The target is a stress-response A/B barrel domain-containing protein.

Target sequence: MTVIHIGMPLKPHLTTPSYCPVLFKFCADVDEAHRQTFINELKTLKTLSCVKDQRLVVGGPSITDPIARSKGYQICLLSFHPSPSALAEYQASSEHHRVTSQYLWPYAEDVTRFDFEVDEKDEDSFEKSFGLVR

Starting nanobody binder, numbered sequentially along the chain: EVQLVESGGGLVQPGGSLTLSCAASGFTSSILQIAWYRQAPGKKRELVAGITNKGRTHYMDSVKGRFTISRDNAKNSVYLQMNSLRAEDTAVYYCATVYYLDGDYHFVWGQGTLVTVSS

The predicted pose of the binder on its target:
Amino acid sequence: MTVIHIGMPLKPHLTTPSYCPVLFKFCADVDEAHRQTFINELKTLKTLSCVKDQRLVVGGPSITDPIARSKGYQICLLSFHPSPSALAEYQASSEHHRVTSQYLWPYAEDVTRFDFEVDEKDEDSFEKSFGLVR
Amino acid sequence: EVQLVESGGGLVQPGGSLTLSCAASGFTSSILQIAWYRQAPGKKRELVAGITNKGRTHYMDSVKGRFTISRDNAKNSVYLQMNSLRAEDTAVYYCATVYYLDGDYHFVWGQGTLVTVSS
């Protein structure tokens, strides 16, 4: 008999998927063309081997209602990594540092992030729920 | 907080070399990366080279093979070795860093050092 182990403290230590949502707020004098360039450059990071299945999306402007709940953040990146060590490799990569050094840090008012591990069962359920396996 | 002091700029002939230095002080253990930027008169400030706290480097295309960024952790210093200098490299060079302290990211510039490449 197989018992569902959701919430068990003993997860497999080999691969624990990690999500990396990052919120970006640019200074008021930064124009839309610069923000769009930043978005496009961020999207190039999806090809890094430490990003699982090229799962990296970038979005904005916020559609939050009322908009003030977004606290002025304009752009969000969400990336998926196969493990916390892959996330660390992503953050330390030359490619990530090039994009952030060239298009982000000199222009940012604020950046906030919340990196978290995801139960592998939640990932499997998501894919199965869409019924895309052939 | 982190403070940055650049040095090593000056006048040099085309084809010459200079070494720029960036000395970091303060909470240097919180530094995430250090990079060199430059700004020529009438132009936007642009990234030249960067180095991460793990030693990975990146360079703008026009300086690859001519410039080398390095660091000396014992001296809390980062260096930009500039070889085969060209007139188009004339600019004020700035060291800048990102560090994380007390729940916030901080981005700081040094004061800049002038490099002039002229016959």

Every structure and effect described here comes from computational prediction, not from measurement.

The first trial makes the substitution Arg56→Phe in the binder's CDR2 loop, where arginine only grazes target Glu89, Ala92, Ser93 and Ser94. Predicted binding is essentially unchanged, so the starting design remains the baseline. The ring rests on target Ala92, apparently too small a contact to matter.

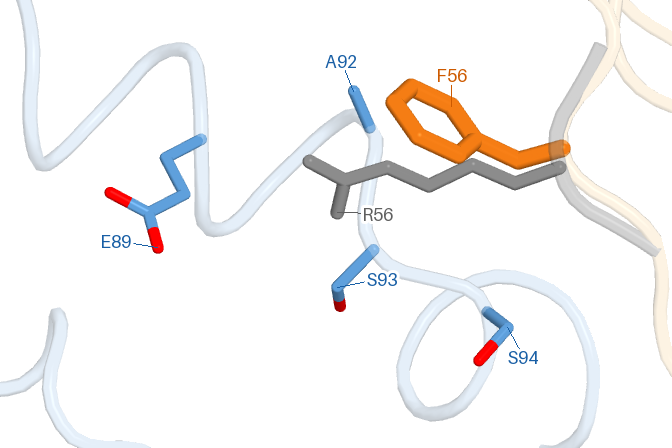
Arg56→Phe, with the old side chain gray, the new one orange, and target Glu89, Ala92, Ser93 and Ser94 blue. Dashes in these pictures mark polar contacts in a single prediction; the text counts only contacts that most of the models share.

Val98→Asp changes a CDR3 residue that lies against target Trp105. The variant is predicted to bind far more weakly, and no reliable binding arrangement emerges. Burying a charge against an aromatic ring is probably costly.

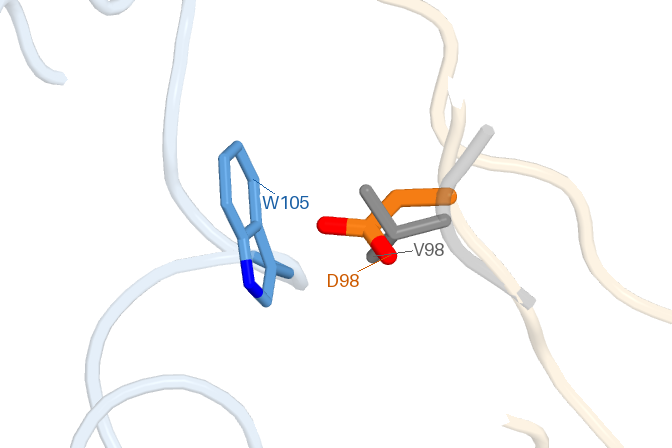
Val98→Asp overlaid on the baseline pose, beside target Trp105.

Also in CDR3, Asp104→Lys replaces a negative charge close to another, target Asp110. This is computed to be favorable, and Lys104 joins the baseline. The lysine hardly reaches Asp110, so the gain likely comes from relieving repulsion rather than forming a salt bridge.

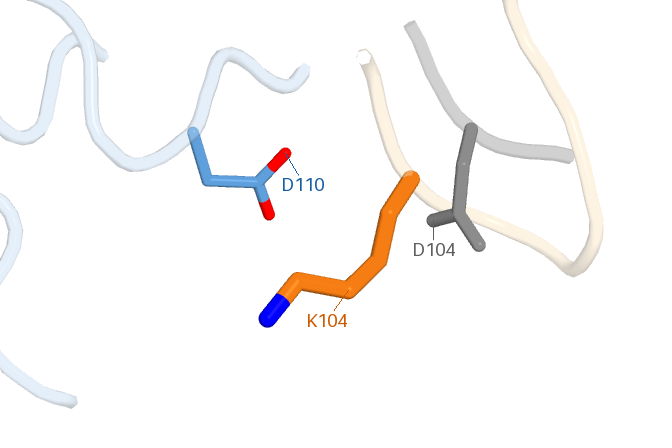
Asp104→Lys beside target Asp110.

Gly50→Phe adds a side chain where CDR2 only brushes target His97. The variant is predicted to bind about as well as the baseline and is not kept. The ring meets target Ser94, His97 and Arg98, but binder Gln33 loses its packing against target His97, as does binder Leu47 against target Gln102. Gains and losses may cancel.

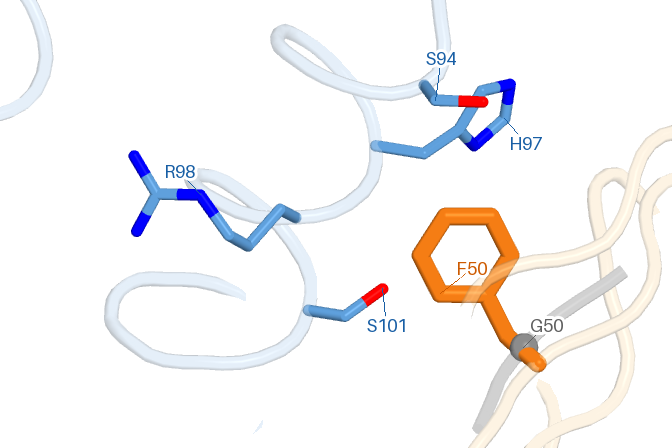
Gly50→Phe with target Ser94, His97, Arg98 and Ser101.

In CDR1, Gln33→Glu alters a residue that leans on target His97 and hydrogen-bonds to target Ser101. The computed effect is neutral, and glutamine stays. Glutamate hydrogen-bonds to both residues, and binder His58 gains contact with target Ser94, but the cost of partly burying a charge may offset this.

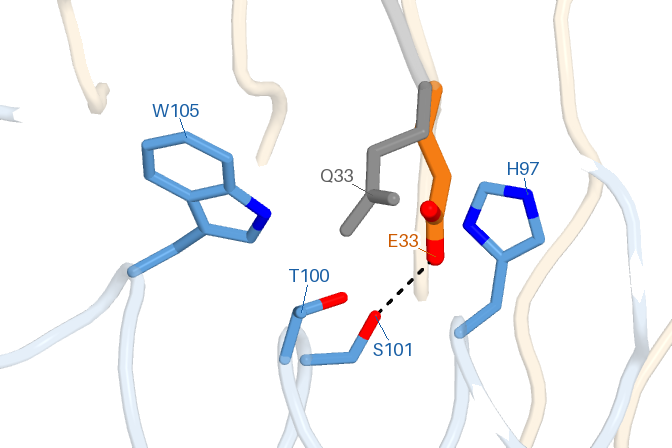
Gln33→Glu with target His97, Thr100, Ser101 and Trp105.

The next trial combines His58→Gln in CDR2 with Tyr105→Phe and Phe107→Tyr in CDR3. In the baseline, His58 touches target Arg98, Tyr105 lies on target Trp105 and Val111, and Phe107 covers target Trp105 and Pro106. The set is predicted to destabilize the complex greatly. With no dependable pose and three simultaneous changes, the cause cannot be assigned.

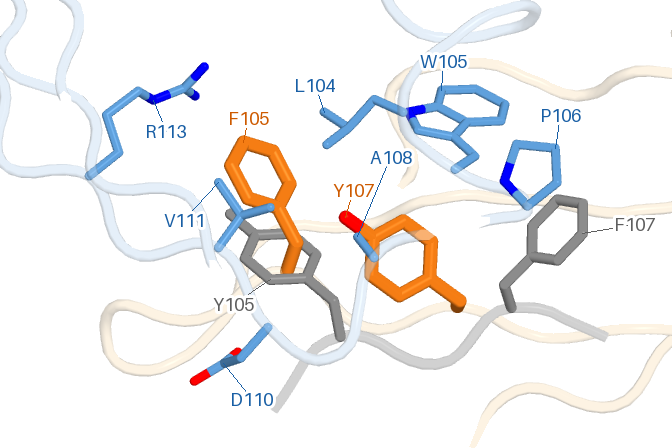
Tyr105→Phe and Phe107→Tyr around target Trp105, Pro106 and Val111.

Ile51→Ser, Arg56→Val and His58→Glu all fall in CDR2. Ile51 skims target His97, Arg56 in this baseline touches target Ala92 and hydrogen-bonds to its backbone, and His58 meets target Arg98. Predicted binding holds level, and the baseline stands. Val56 contacts target Ala92 and Ser94, Glu58 contacts target His97 and Arg98, and the backbone of binder Gly50 hydrogen-bonds to His97. These interactions may simply replace those given up.

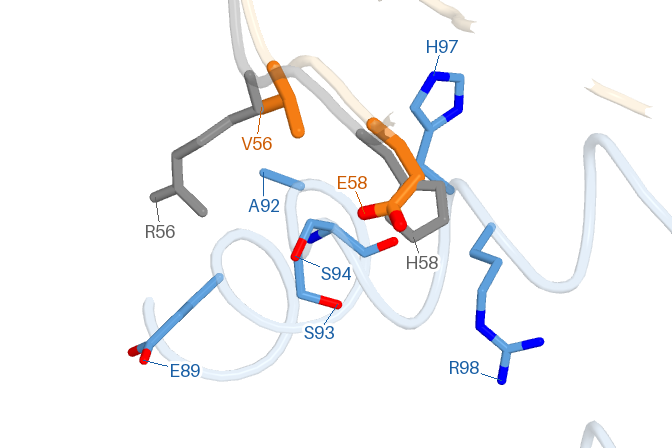
Arg56→Val and His58→Glu with target Ala92, Ser94, His97 and Arg98.

Ile51→Pro and Lys54→Thr, at CDR2 positions in faint contact with target His97 and Ala92 respectively, accompany Val98→Phe next to target Trp105. Together they are computed to be highly unfavorable, leaving no convincing complex. Proline could distort the backbone, or phenylalanine could crowd the tryptophan.

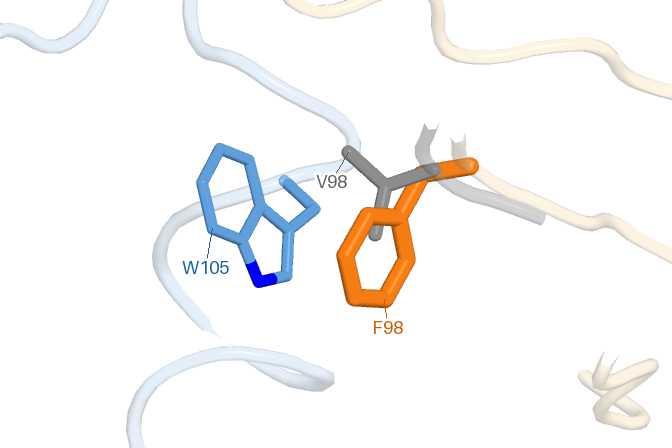
Val98→Phe beside target Trp105.

Phe107→Leu alone replaces the binder ring that covers target Trp105 and Pro106. This variant is predicted to bind worse. Leucine reaches the same two residues, and binder Arg56 even gains a salt bridge to target Glu89. A flat aromatic face probably fits tryptophan and proline better than a smaller, branched side chain does.

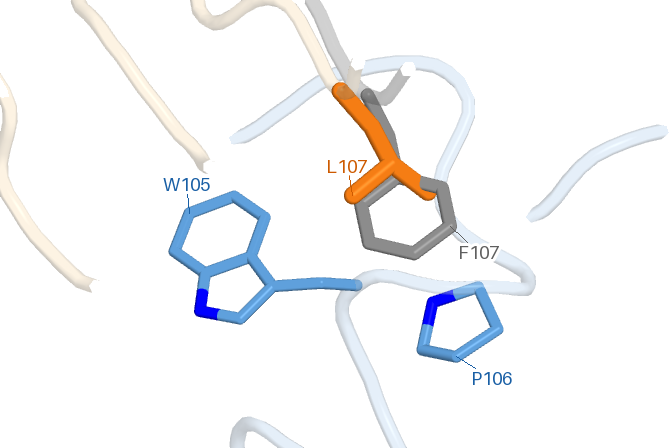
Phe107→Leu with target Trp105 and Pro106.

Lys104→His revisits the binder position just within reach of target Asp110. No appreciable change in binding is predicted, so lysine is retained. Histidine makes no lasting target contact, supporting the idea that what matters here is the absence of a negative charge.

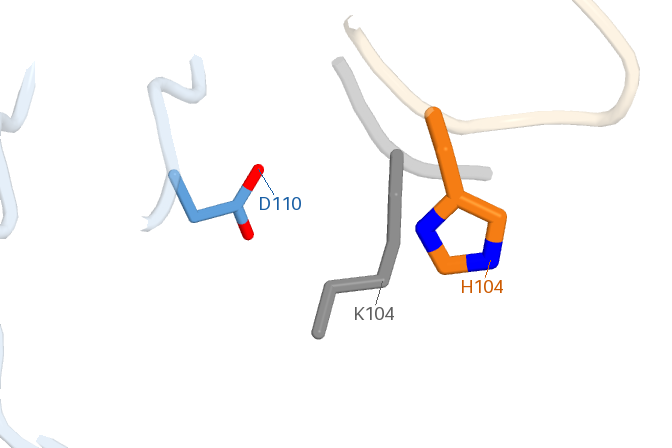
Lys104→His near target Asp110.

Gly50→His, at the edge of target His97, is tried with Tyr105→Phe and Phe107→Tyr, which alter the rings over target Trp105, Pro106 and Val111. Much weaker binding is predicted, without a trustworthy pose. Both trials containing this CDR3 pair fare badly, which suggests that hydroxyl placement matters, although neither separates the pair from its CDR2 companion.

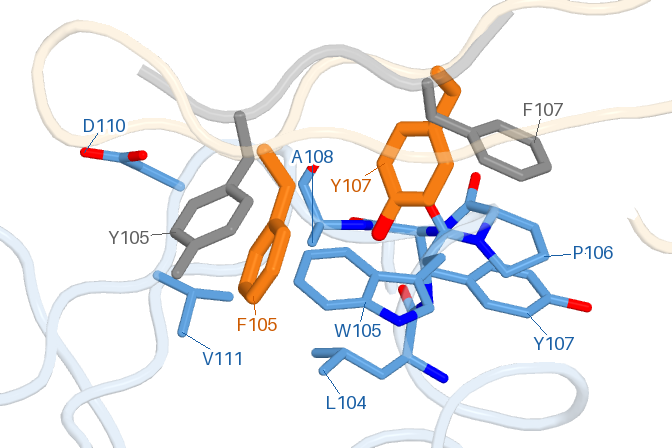
Tyr105→Phe and Phe107→Tyr overlaid on the baseline pose, with target Trp105, Pro106 and Val111.

His58→Gly, Tyr105→Ala and Phe107→Leu replace three binder rings that between them touch target Arg98, Trp105, Pro106 and Val111. The combination is computed to be very unfavorable, and the binder finds no well-defined position. Losing so much packing surface is a plausible cause.

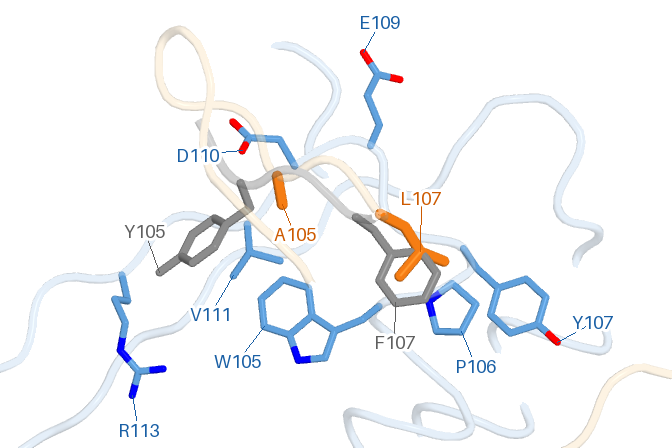
Tyr105→Ala and Phe107→Leu overlaid on the baseline pose, with target Trp105, Pro106 and Val111.

Val98→Phe, Tyr105→Trp and Phe107→Val change all three binder side chains gathered around target Trp105. The result is predicted to bind far worse, and its placement is uncertain. All three remain hydrophobic, so this patch seems to require particular shapes as well as nonpolar chemistry.

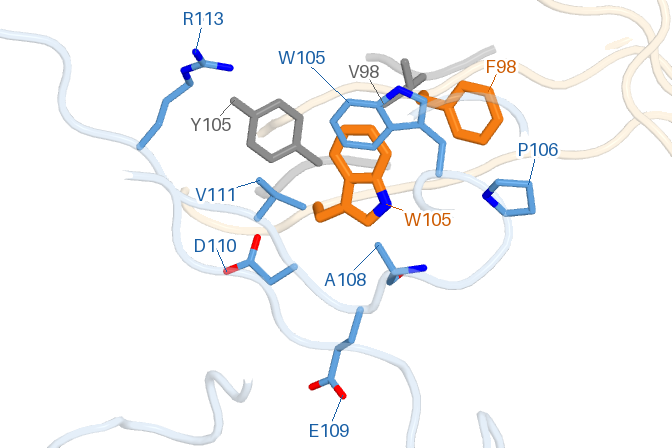
Tyr105→Trp and Val98→Phe around target Trp105, Pro106 and Val111.

Gln33→Ser, Thr52→Gln and His58→Leu face the target helix, where Gln33 meets target His97 and Ser101, Thr52 of CDR2 touches His97, and His58 touches target Arg98. They are predicted to destabilize the complex severely, and no clear pose remains. Disrupted contact along the helix may be responsible, though no single substitution can be blamed.

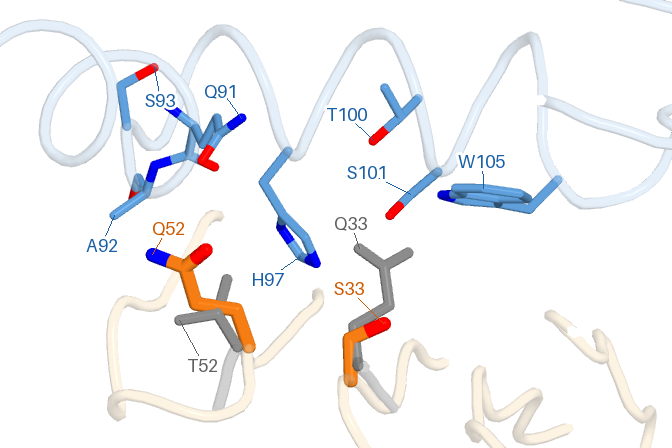
Gln33→Ser and Thr52→Gln overlaid on the baseline pose, with target His97 and Ser101.

Ile34→Met, Arg56→Val and His58→Phe come next. Ile34 in CDR1 has no stable target contact, while Arg56 engages target Ala92 and His58 rests on target Arg98. The variant is predicted to bind much more tightly, and all three substitutions enter the baseline. Phe58 lies across target Ser94, His97 and Ser101, and Val56 touches target Ala92 and His97. Met34 still makes no steady contact, and binder Gln33 stops packing against His97. Broader nonpolar coverage of the helix is a likely explanation, but the individual contributions are unresolved.

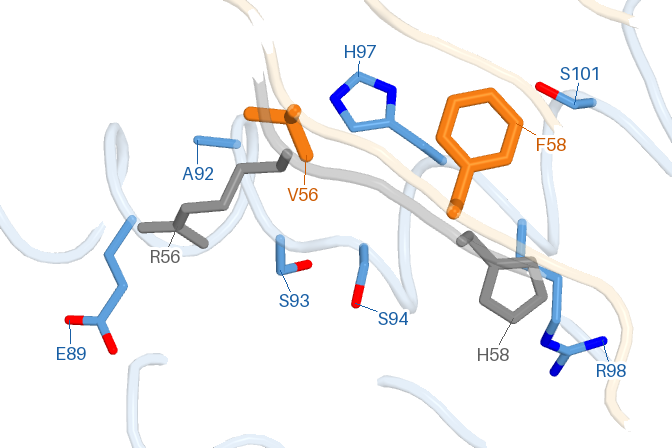
His58→Phe and Arg56→Val with target Ala92, Ser94, His97, Arg98 and Ser101.

Thr57→Gln, at a CDR2 residue grazing target Ser94, is combined with Tyr105→Gln and Phe107→Asp. The two binder rings cover target Trp105, Pro106 and Val111, and Tyr105 now also makes a backbone hydrogen bond to target Asp110. The computed effect is strongly unfavorable, with no credible docking. Polar replacements probably cannot supply the packing this hydrophobic patch needs.

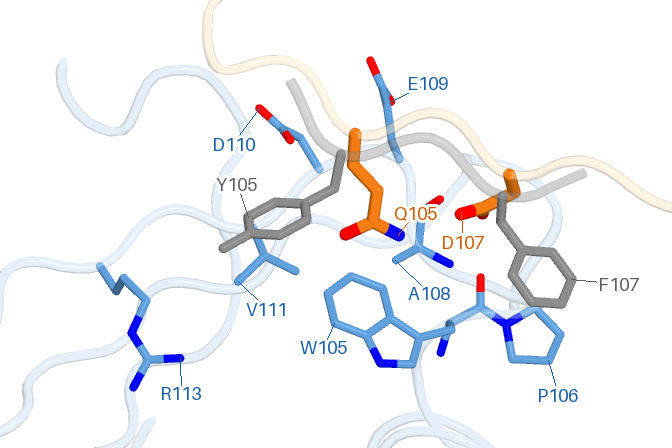
Tyr105→Gln and Phe107→Asp overlaid on the baseline pose, with target Trp105, Pro106, Asp110 and Val111.

Thr52→His, Val56→Phe and Tyr105→Phe are tried together. Thr52 touches target His97, Val56 meets target Ala92 and His97, and Tyr105 engages target Trp105, Val111 and Asp110. The set is predicted to bind more weakly and is dropped. His52 and Phe105 preserve the packing partners, and binder Met60 gains contact with target Arg98. However, Phe56 misses His97 and the backbone hydrogen bond to Asp110 disappears, and either loss could contribute.

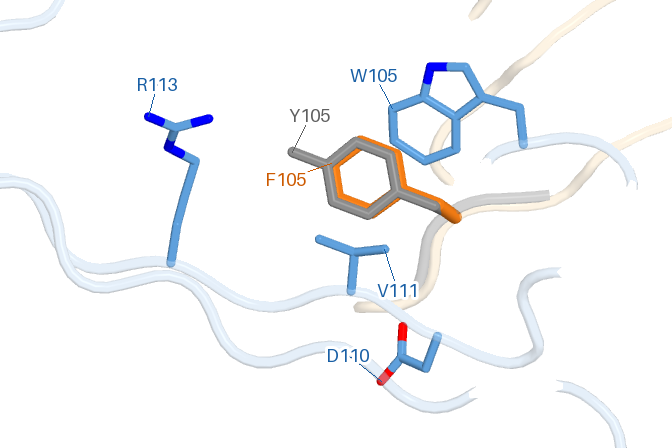
Tyr105→Phe with target Trp105, Asp110, Val111 and Arg113.

The best design overall carries Ile34→Met, Arg56→Val, His58→Phe and Asp104→Lys, and is predicted to bind far better than the starting nanobody.

Final sequence: EVQLVESGGGLVQPGGSLTLSCAASGFTSSILQMAWYRQAPGKKRELVAGITNKGVTFYMDSVKGRFTISRDNAKNSVYLQMNSLRAEDTAVYYCATVYYLDGKYHFVWGQGTLVTVSS

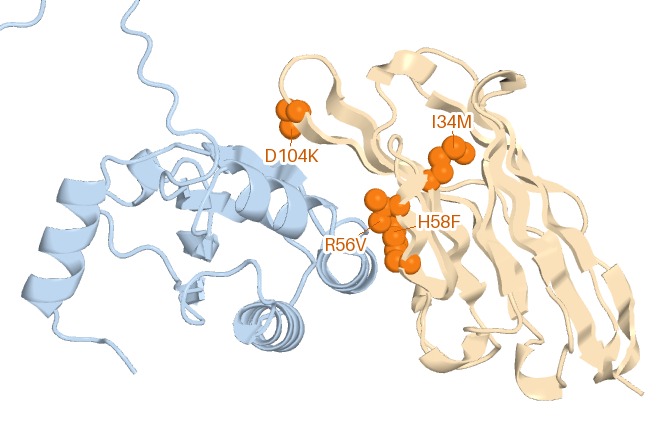
The final complex, with the target pale blue, the binder pale orange, and side chains that differ from the start as orange spheres.

The predictions favor a binder that covers two neighboring target surfaces. At the patch formed by target loop residues Trp105 and Pro106 and strand residue Val111, they favor the binder's compact Val98 and aromatic Tyr105 and Phe107, with framework Tyr37 and Trp109 also touching the proline. Along the target helix from Ala92 to Gln102, they favor the binder's nonpolar Val56 and Phe58, tested together with Met34. Binder Thr52 and framework Leu47 add packing there, while Gln33 and Tyr37 hydrogen-bond to target Ser101.

Near target Asp110, lysine and histidine are predicted to serve about equally at binder position 104. The predictions argue against aspartate at binder position 98 or 104, against trading the ring at 107 for leucine, and against reshaping several of the side chains around target Trp105 at once.